# Fitting a nanobody to the helical face of PilM

An aspartate sits on a helix of PilM, a type IV pilus biogenesis protein from Enterobacteriaceae, placing a negative charge just beyond a stretch of small alanine and serine side chains. The nanobody described here began by lying across both features. Nothing was made or assayed in a lab, so every structure and binding effect is a prediction.

The PilM target sequence: MQNQLPQQARQTLAYVSALNDWRYDHPLQNGTITASQLGIPFSGHLKNQVVSNRLWVWQPAKPGLFNALLAESGHSALTGQVRGRRLFDATNTDMQVTVPDAVPDGSLVCLN

The starting nanobody: QVQLQESGGGLVQPGGSLRLSCAASGFTSSILIYRWYRQAPGEEREFVAFIIEVLGATNYADSVKGRFTISRDNGKNTLYLQMNSLKPEDTAVYFCVAVEVIGRRSWGQGTQVTVSS

In silico complex, binder last:
Amino acid sequence: MQNQLPQQARQTLAYVSALNDWRYDHPLQNGTITASQLGIPFSGHLKNQVVSNRLWVWQPAKPGLFNALLAESGHSALTGQVRGRRLFDATNTDMQVTVPDAVPDGSLVCLN
Amino acid sequence: QVQLQESGGGLVQPGGSLRLSCAASGFTSSILIYRWYRQAPGEEREFVAFIIEVLGATNYADSVKGRFTISRDNGKNTLYLQMNSLKPEDTAVYFCVAVEVIGRRSWGQGTQVTVSS
Repeated sequence: MQNQLPQQARQTLAYVSALNDWRYDHPLQNGTITASQLGIPFSGHLKNQVVSNRLWVWQPAKPGLFNALLAESGHSALTGQVRGRRLFDATNTDMQVTVPDAVPDGSLVCLN
Repeated sequence: QVQLQESGGGLVQPGGSLRLSCAASGFTSSILIYRWYRQAPGEEREFVAFIIEVLGATNYADSVKGRFTISRDNGKNTLYLQMNSLKPEDTAVYFCVAVEVIGRRSWGQGTQVTVSS
């Protein structure tokens, strides 16, 4: 059950897509978009915040999930892991972005 | 190349029903989100419904809740929109949209629905 990394990755990517679809119809909204607003039954461990018109999506990291996200998105997703309030990509390169205060250290993050 | 082909539109009287279909082909990755949008002449495109199977989610615009049902036939790679209790306000071109796991968004050409006595 916990070892369904491709499915968790697909769920993460679908959550990001639903958020962007909702934002297309509700431009300029900052803050957290709720599962009720998205019309989904539950978002589980996935969190979001829109800050300065940029969408941040995060979840707790777990072994293999980062690579599953890259594989499932065809390496098209902008994804990093938080260390010291900064994002680091899969090669441990600083992505030169600072995450919002709400994002815990160690989180796996998707940007839009 | 990726293709979405809508069908099932037409002329129907108020209170009637139509079922729209959208056949998807040529996709090289999994489709995560299917959506229906509609657009009446001179108006902006309006969200109608979506289905996101991996999240167990369906959702509808308030104007169509209880009357329209979005569904999929996984074996035929086909999206449906069952439209019941149609009103003149539902008159529009209806588009299906697919969003792939790789992020590619694809639009169909649209099918006309006209609700008129």

Residues are numbered sequentially along each chain, without an antibody numbering scheme. The aspartate, PilM's D21, formed salt bridges with the binder's R35 in CDR1 and R105 in CDR3, while CDR2 reached from the helix to the target loop around I40. Each variant was built from the running best, initially the starting nanobody, and compared with it. All substitutions were in the binder.

## CDR2 and CDR3 on either side of the site

The first variant combined L55N, G56Y and I102H. L55 had rested against PilM's Q11 and A14, G56 had grazed its P41, and I102 had made a backbone hydrogen bond to its S76. The variant was predicted to bind far worse and had no reliable placement on the target. Putting a polar amide in place of leucine may have spoiled the packing, though the substitutions could not be judged separately.

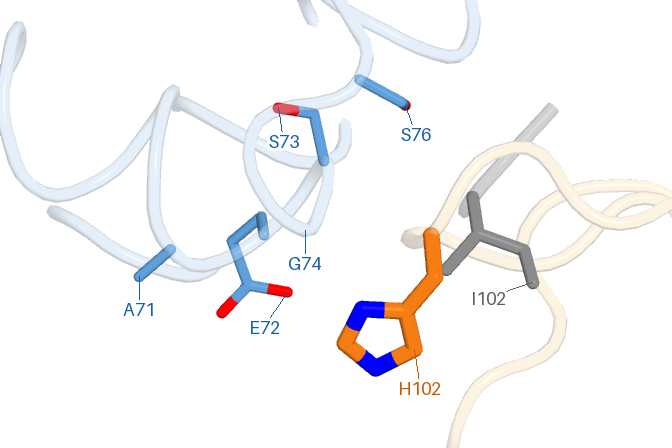
I102H beside PilM's E72, S73, G74 and S76, with the old side chain in gray, the new one in orange and target residues in blue. Throughout, dashed lines are the polar contacts of just the one model drawn; the discussion ignores those that don't recur across predictions.

V99Y enlarged a CDR3 valine that had only brushed the target's S17. Predicted affinity was much lower, and no dependable binding geometry emerged. There was probably too little room for a tyrosine ring so close to the helix.

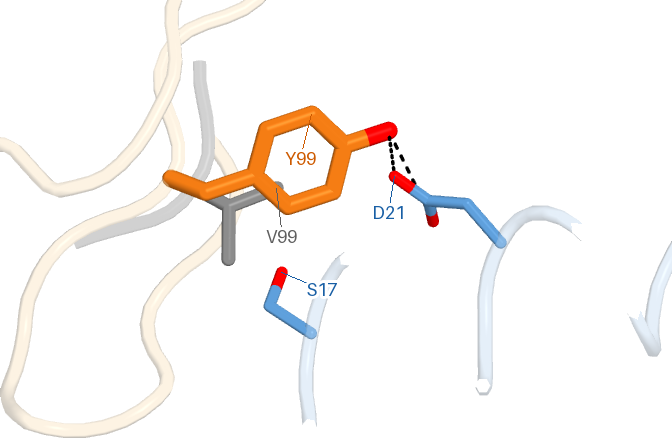
V99Y with the target's S17 and D21.

V101K put a positive charge on a CDR3 residue that had leaned on PilM's acidic E72. The substitution was predicted to impair binding severely, leaving the nanobody's position uncertain. Opposite charges do not guarantee a salt bridge, and the long lysine may have given up valine's compact fit without finding a partner.

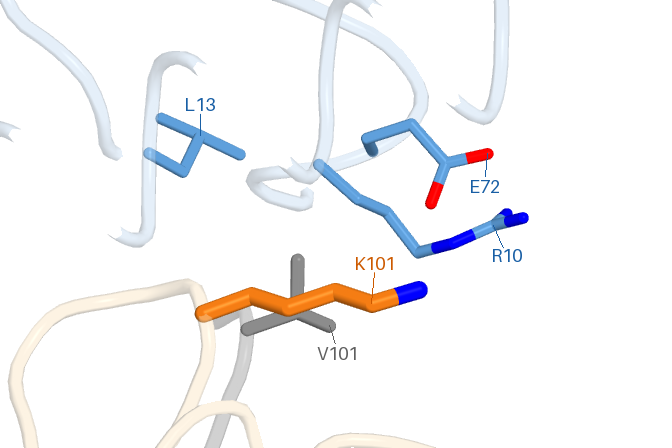
V101K laid onto the earlier design's pose, near the target's R10, L13 and E72.

T58R replaced a CDR2 threonine in marginal contact with the target's G39. Predicted affinity was about the same, and the substitution was not kept. R58 found no lasting partner, suggesting that it pointed into solvent. The backbone hydrogen bond from I102 to PilM's S76 also disappeared, apparently at little cost.

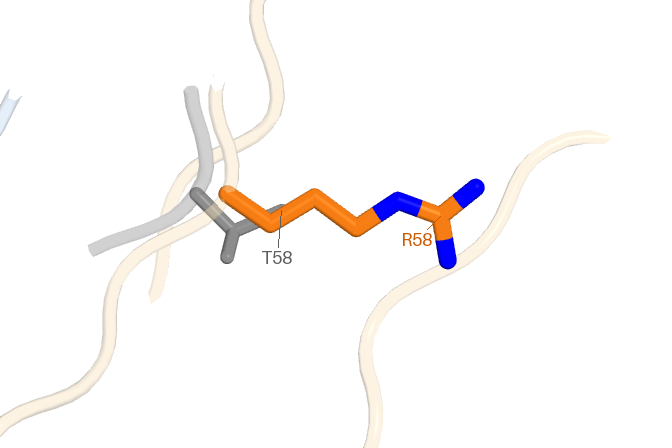
T58R, with no target residue close enough to be drawn.

## Along the helix near PilM's R10 and Q11

V54L lengthened a CDR2 side chain that had nestled against the target's R10 and Q11, at a position with a backbone hydrogen bond to Q11. This was a much poorer predicted binder, with no trustworthy pose. Leucine is also hydrophobic, but it branches farther from the backbone, so the likely problem was shape.

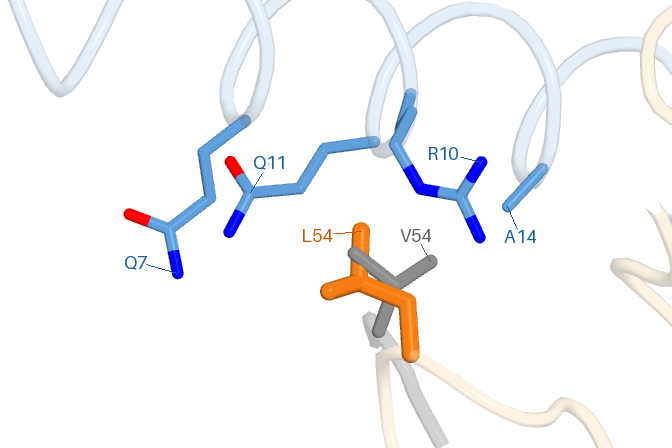
V54L among PilM's Q7, R10, Q11 and A14.

Next came L32H, I52F and V101R together. L32 in CDR1 had covered PilM's R10, L13 and A14, I52 in CDR2 had skimmed its A14 and A18, and V101 had met its E72. The combination was predicted to destabilize the complex greatly, and its contacts could not be assigned. Arginine may have shared lysine's difficulty at position 101, but either new ring could also have contributed.

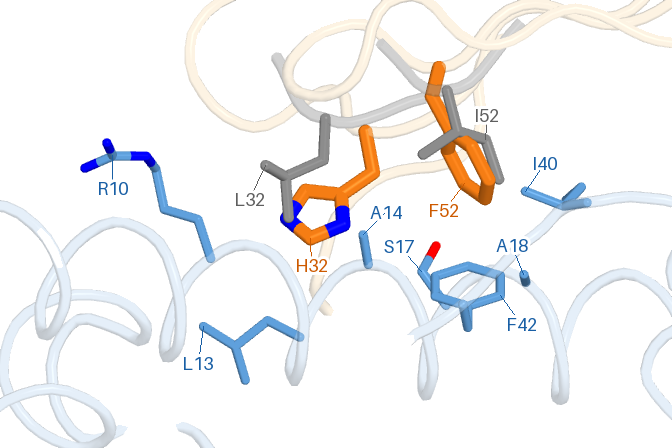
L32H and I52F with the target's R10, L13, A14, A18, I40 and F42.

V54Y, G56W and I102Y introduced aromatic rings where the binder had met the target's R10 and Q11, its P41 (faintly) and its S76, respectively. Predicted affinity was far lower, with no settled arrangement of the two proteins. Crowding at position 54 would fit the leucine result, although this variant did not isolate it.

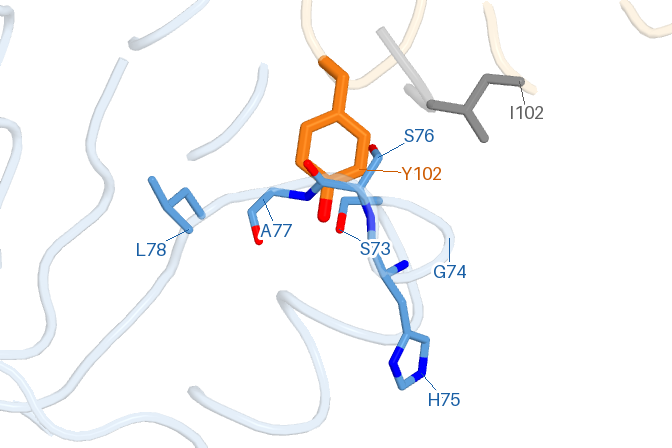
I102Y overlaid on the earlier design's pose, beside PilM's S73 through L78.

V54H changed only the valine lying against the target's R10 and Q11. It was predicted to bind much worse and could not be placed with confidence. Histidine, leucine and tyrosine differ in polarity but are all larger than valine, which pointed to a size limit here.

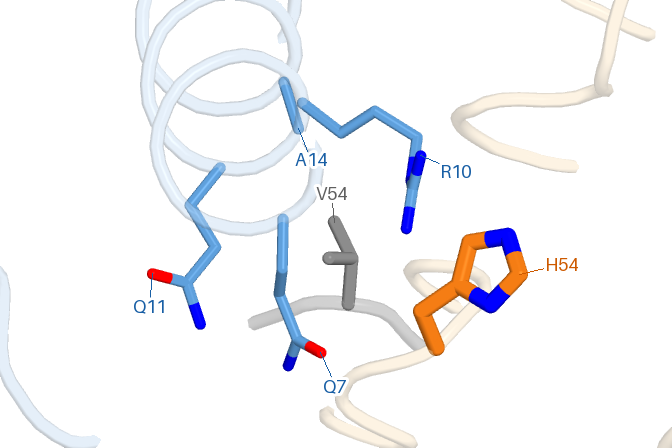
V54H superimposed on the earlier design's pose, with PilM's Q7, R10, Q11 and A14.

## Between the helix and PilM's I40 loop

F50L removed an aromatic ring from CDR2 that had lightly touched the target's L38 and G39. The variant was a poorer predicted binder, and its pose was uncertain. Such light contact did not explain the loss, though the ring may have supported neighboring binder residues.

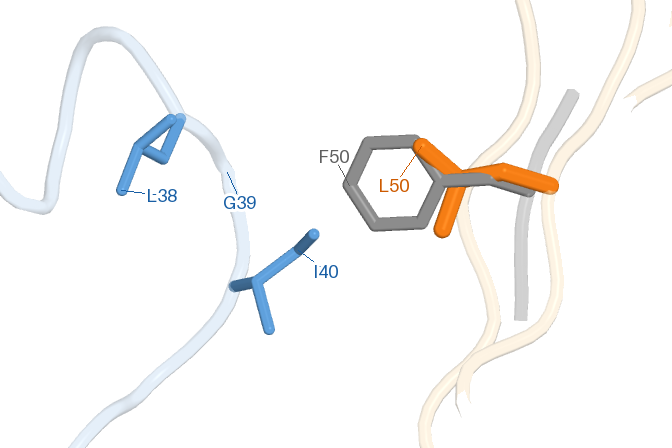
F50L next to the target's L38, G39 and I40.

L55T placed a shorter, partly polar side chain where leucine had lain against PilM's Q11 and A14. It was predicted to impair binding heavily, and no clear interface remained. Alanine offers only a methyl group to pack against, and threonine, like the earlier asparagine, probably lacked the nonpolar reach to cover it.

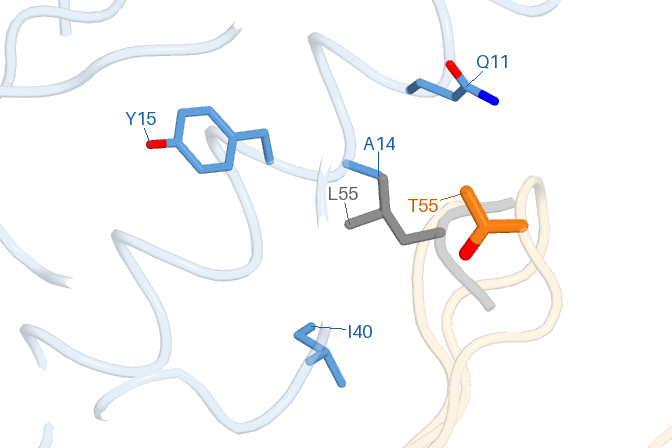
L55T with PilM's Q11, A14, Y15 and I40.

I52L shifted a methyl branch in a residue that had just reached the target's A14 and A18. Predicted affinity was much lower, without a credible bound structure. The sparse contacts offered no clear cause. Since the two side chains are isomers, shape or backbone preference seemed more likely than size.

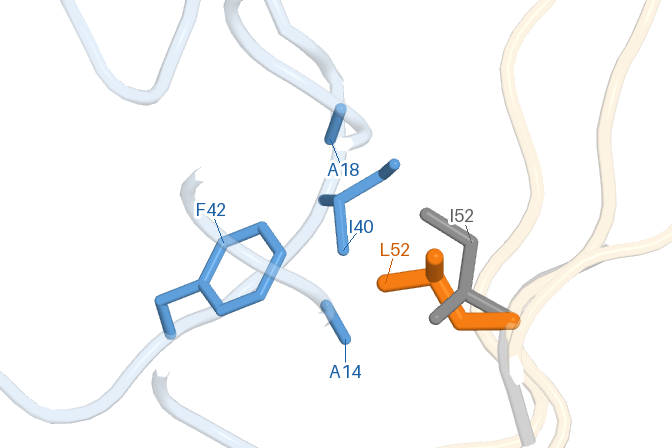
I52L near the target's A14, A18, I40 and F42.

## The helix face and its flanking contacts

L32W, N59L and I102S altered all three binding loops. The old residues had contacted PilM's R10, L13 and A14, its G39, and its S76, respectively. The variant was predicted to bind far worse, with no reliable contacts to inspect. Tryptophan may have been too bulky for the helix face, but the other substitutions clouded that reading.

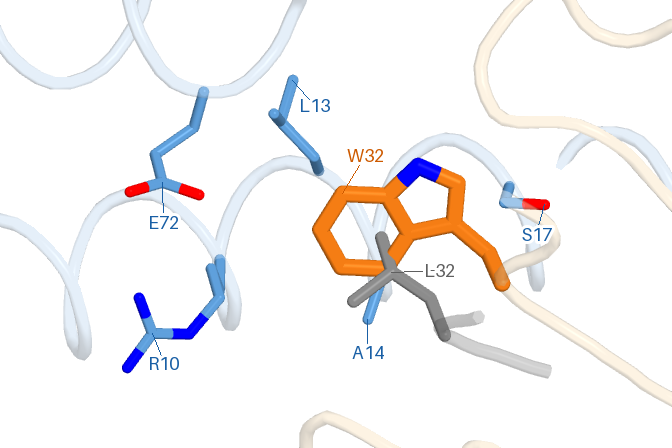
L32W with PilM's R10, L13, A14, S17 and E72.

Another variant joined L55A, T58F and I102L. L55 had pressed against the target's Q11 and A14, T58 had grazed its G39, and I102 had hydrogen bonded through the backbone to its S76. Together they were predicted to destabilize the complex strongly, and the pose was unresolved. Alanine's short reach would fit the other results at position 55, though its share of the loss was unknown.

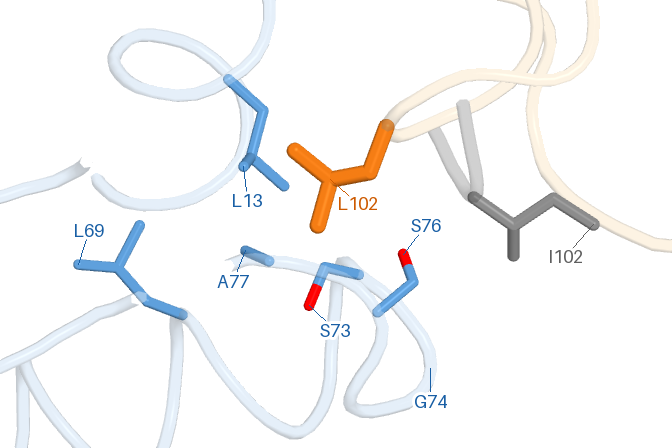
I102L laid onto the earlier design's pose, near PilM's L13, L69, S73 and S76.

L32Y exchanged the leucine covering the target's R10, L13 and A14 for tyrosine. This was a better predicted binder and became the running best. Y32 preserved that packing and added a hydrogen bond to PilM's E72. Elsewhere, V99 settled against the target's D21, while R105 gained a hydrogen bond to the D21 backbone and a salt bridge with the target's D25. The contacts from N59 to PilM's G39 and from I102 to its S76 were lost.

The flat ring may have fitted the helix in a way that also seated CDR3 more favorably. Histidine and tryptophan had appeared here only alongside other substitutions, so their own merits remained unclear.

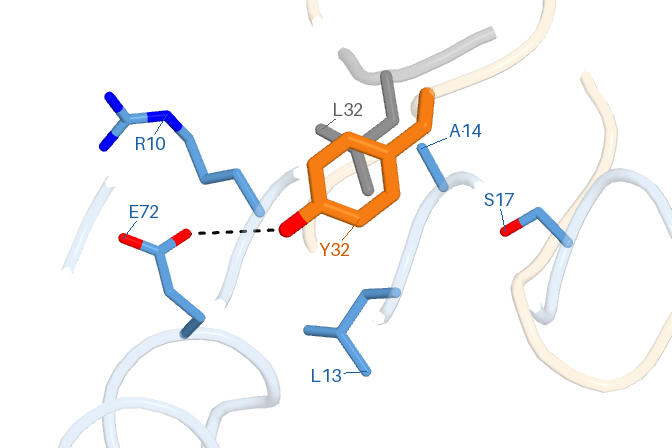
L32Y with the target's R10, L13, A14, S17 and E72.

With Y32 in place, I52L, G56F and I102S changed residues that had only brushed PilM: the first at A14, A18 and I40, the second at P41, and the third at N20. Predicted affinity was far lower. L52 packed against the target's A14, I40 and F42, S102 made a backbone hydrogen bond to its N20, and F56 found no consistent partner. Meanwhile, L55 traded the target's A14 and I40 for F42, and V54 lost its backbone hydrogen bond to PilM's Q11. Given the result for I52L alone, leucine may have pushed CDR2 out of its preferred position.

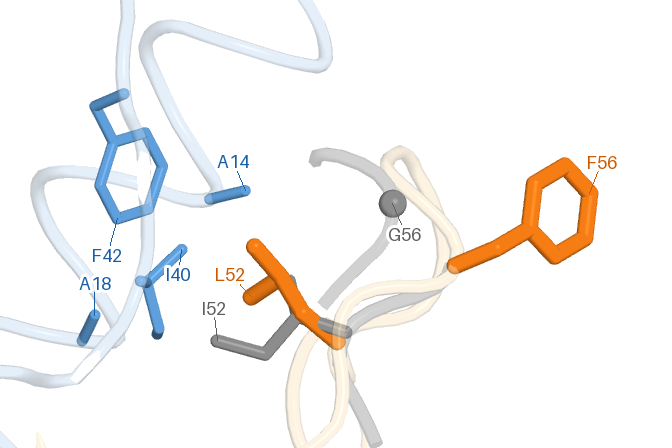
I52L and G56F with PilM's A14, A18, I40 and F42.

## Around PilM's S17, D21 and D25

V99Y, G103N and R105F were combined in CDR3. V99 had rested on PilM's D21, and G103 had skirted its N20 and Y24. R105 had formed salt bridges with the target's D21 and D25, hydrogen bonded to the D21 backbone and lain against Y24. The variant was predicted to bind much worse and lacked a convincing pose. V99Y had already been unfavorable alone, and removing a positive charge beside the aspartates probably added to the cost.

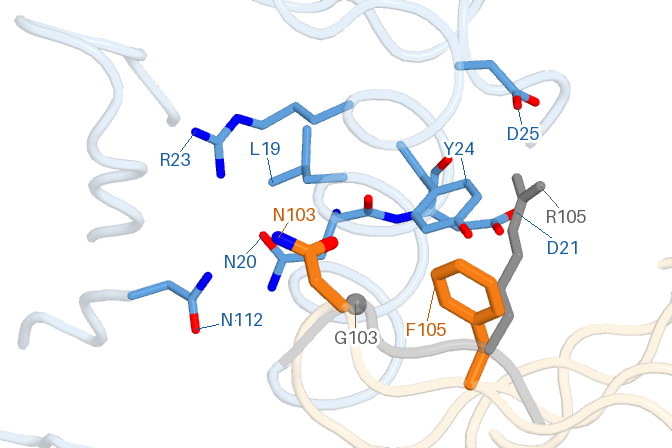
R105F and G103N overlaid on the earlier design's pose, near PilM's N20, D21, Y24 and D25.

I33V trimmed one carbon from a CDR1 residue that had sat against the target's S17 and A18. It was predicted to improve binding and joined L32Y in the running best. V33 still packed against S17 but no longer against A18, and Y32 lost its hydrogen bond to PilM's E72. Those losses did not explain the gain, although a smaller side chain may have eased a tight fit. They also suggested that tyrosine's hydrogen bond was dispensable.

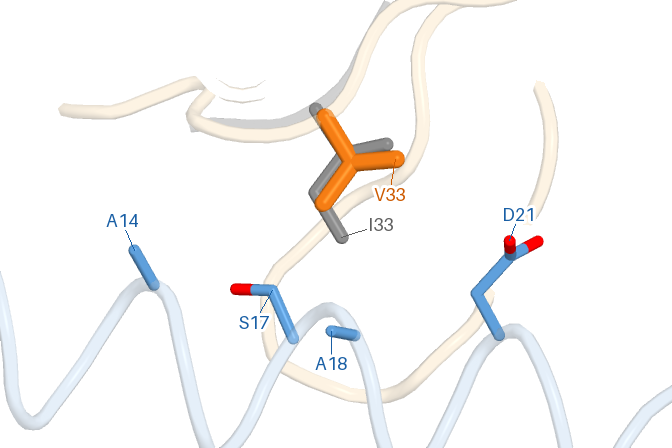
I33V beside the target's A14, S17, A18 and D21.

R105F was then tried alone, replacing the arginine that had engaged PilM's D21, Y24 and D25. The result was a far poorer predicted binder with no well-defined placement. Phenylalanine could in principle pack against the target's tyrosine, but it cannot form salt bridges, so arginine's polar contacts were probably what mattered.

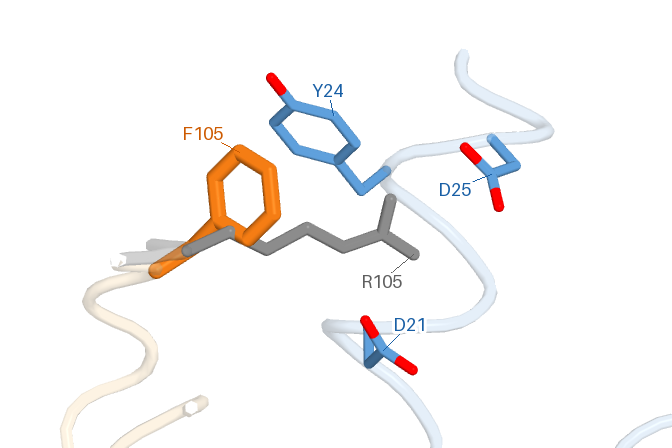
R105F superimposed on the earlier design's pose, with PilM's D21, Y24 and D25.

S29V, R35K and G56R came as a group. S29 in CDR1 had made glancing contact with the target's G74, R35 had formed a salt bridge with its D21, and G56 had grazed its P41. Predicted affinity was higher, and all three were carried forward. K35 kept the salt bridge and also packed against D21, whereas V29 had no stable target contact and R56 still only brushed P41. Elsewhere, F50 shifted from PilM's G39 to its I40, N59 regained G39, and L55 lost its packing against I40. A closer fit of lysine to the aspartate was plausible, but no single substitution could be credited.

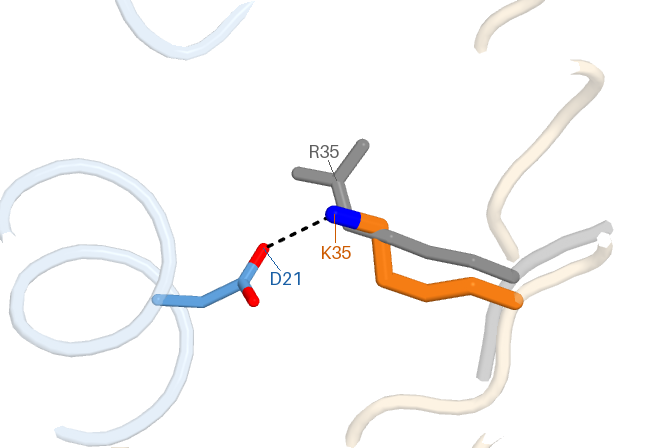
R35K with the target's D21.

## The interface as a whole

The best design overall carried S29V, L32Y, I33V, R35K and G56R. It was predicted to bind far better than the starting nanobody, and its interface was modelled with confidence.

Its sequence: QVQLQESGGGLVQPGGSLRLSCAASGFTVSIYVYKWYRQAPGEEREFVAFIIEVLRATNYADSVKGRFTISRDNGKNTLYLQMNSLKPEDTAVYFCVAVEVIGRRSWGQGTQVTVSS

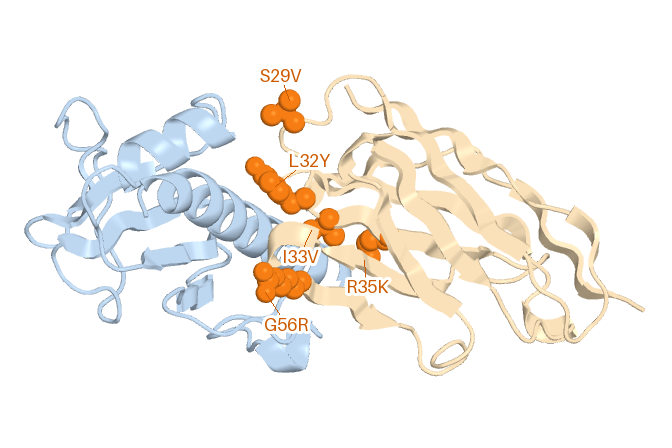
The whole final complex, with PilM in pale blue, the binder in pale orange and the side chains that differ from the start as orange spheres.

At PilM's acidic patch, the predictions favored positive charge: lysine or arginine at binder position 35 facing D21, and arginine at 105 spanning D21 and D25. Along the helix they favored closely fitted packing, with tyrosine at 32 over the target's R10, L13 and A14, and valine at 33 against its S17. Compact valines also suited position 99, against PilM's D21, and position 101, which ended up against its V16 with a backbone hydrogen bond to its N20.

In CDR2, the favored set was V54 against the target's R10 and Q11, L55 reaching its Q11, A14 and F42, and isoleucine at 52. The binder's F50, A57 and N59 lined the target loop at G39 and I40, while the peripheral positions 56 and 58 tolerated arginine.

The predictions argued against enlarging binder positions 54 or 99, shortening 55, putting leucine at 50 or 52, placing a long positive side chain at 101, and removing the charge at 105. Overall, they favored a binder with snug, largely nonpolar side chains along the helix and flexible positive ones at its aspartates.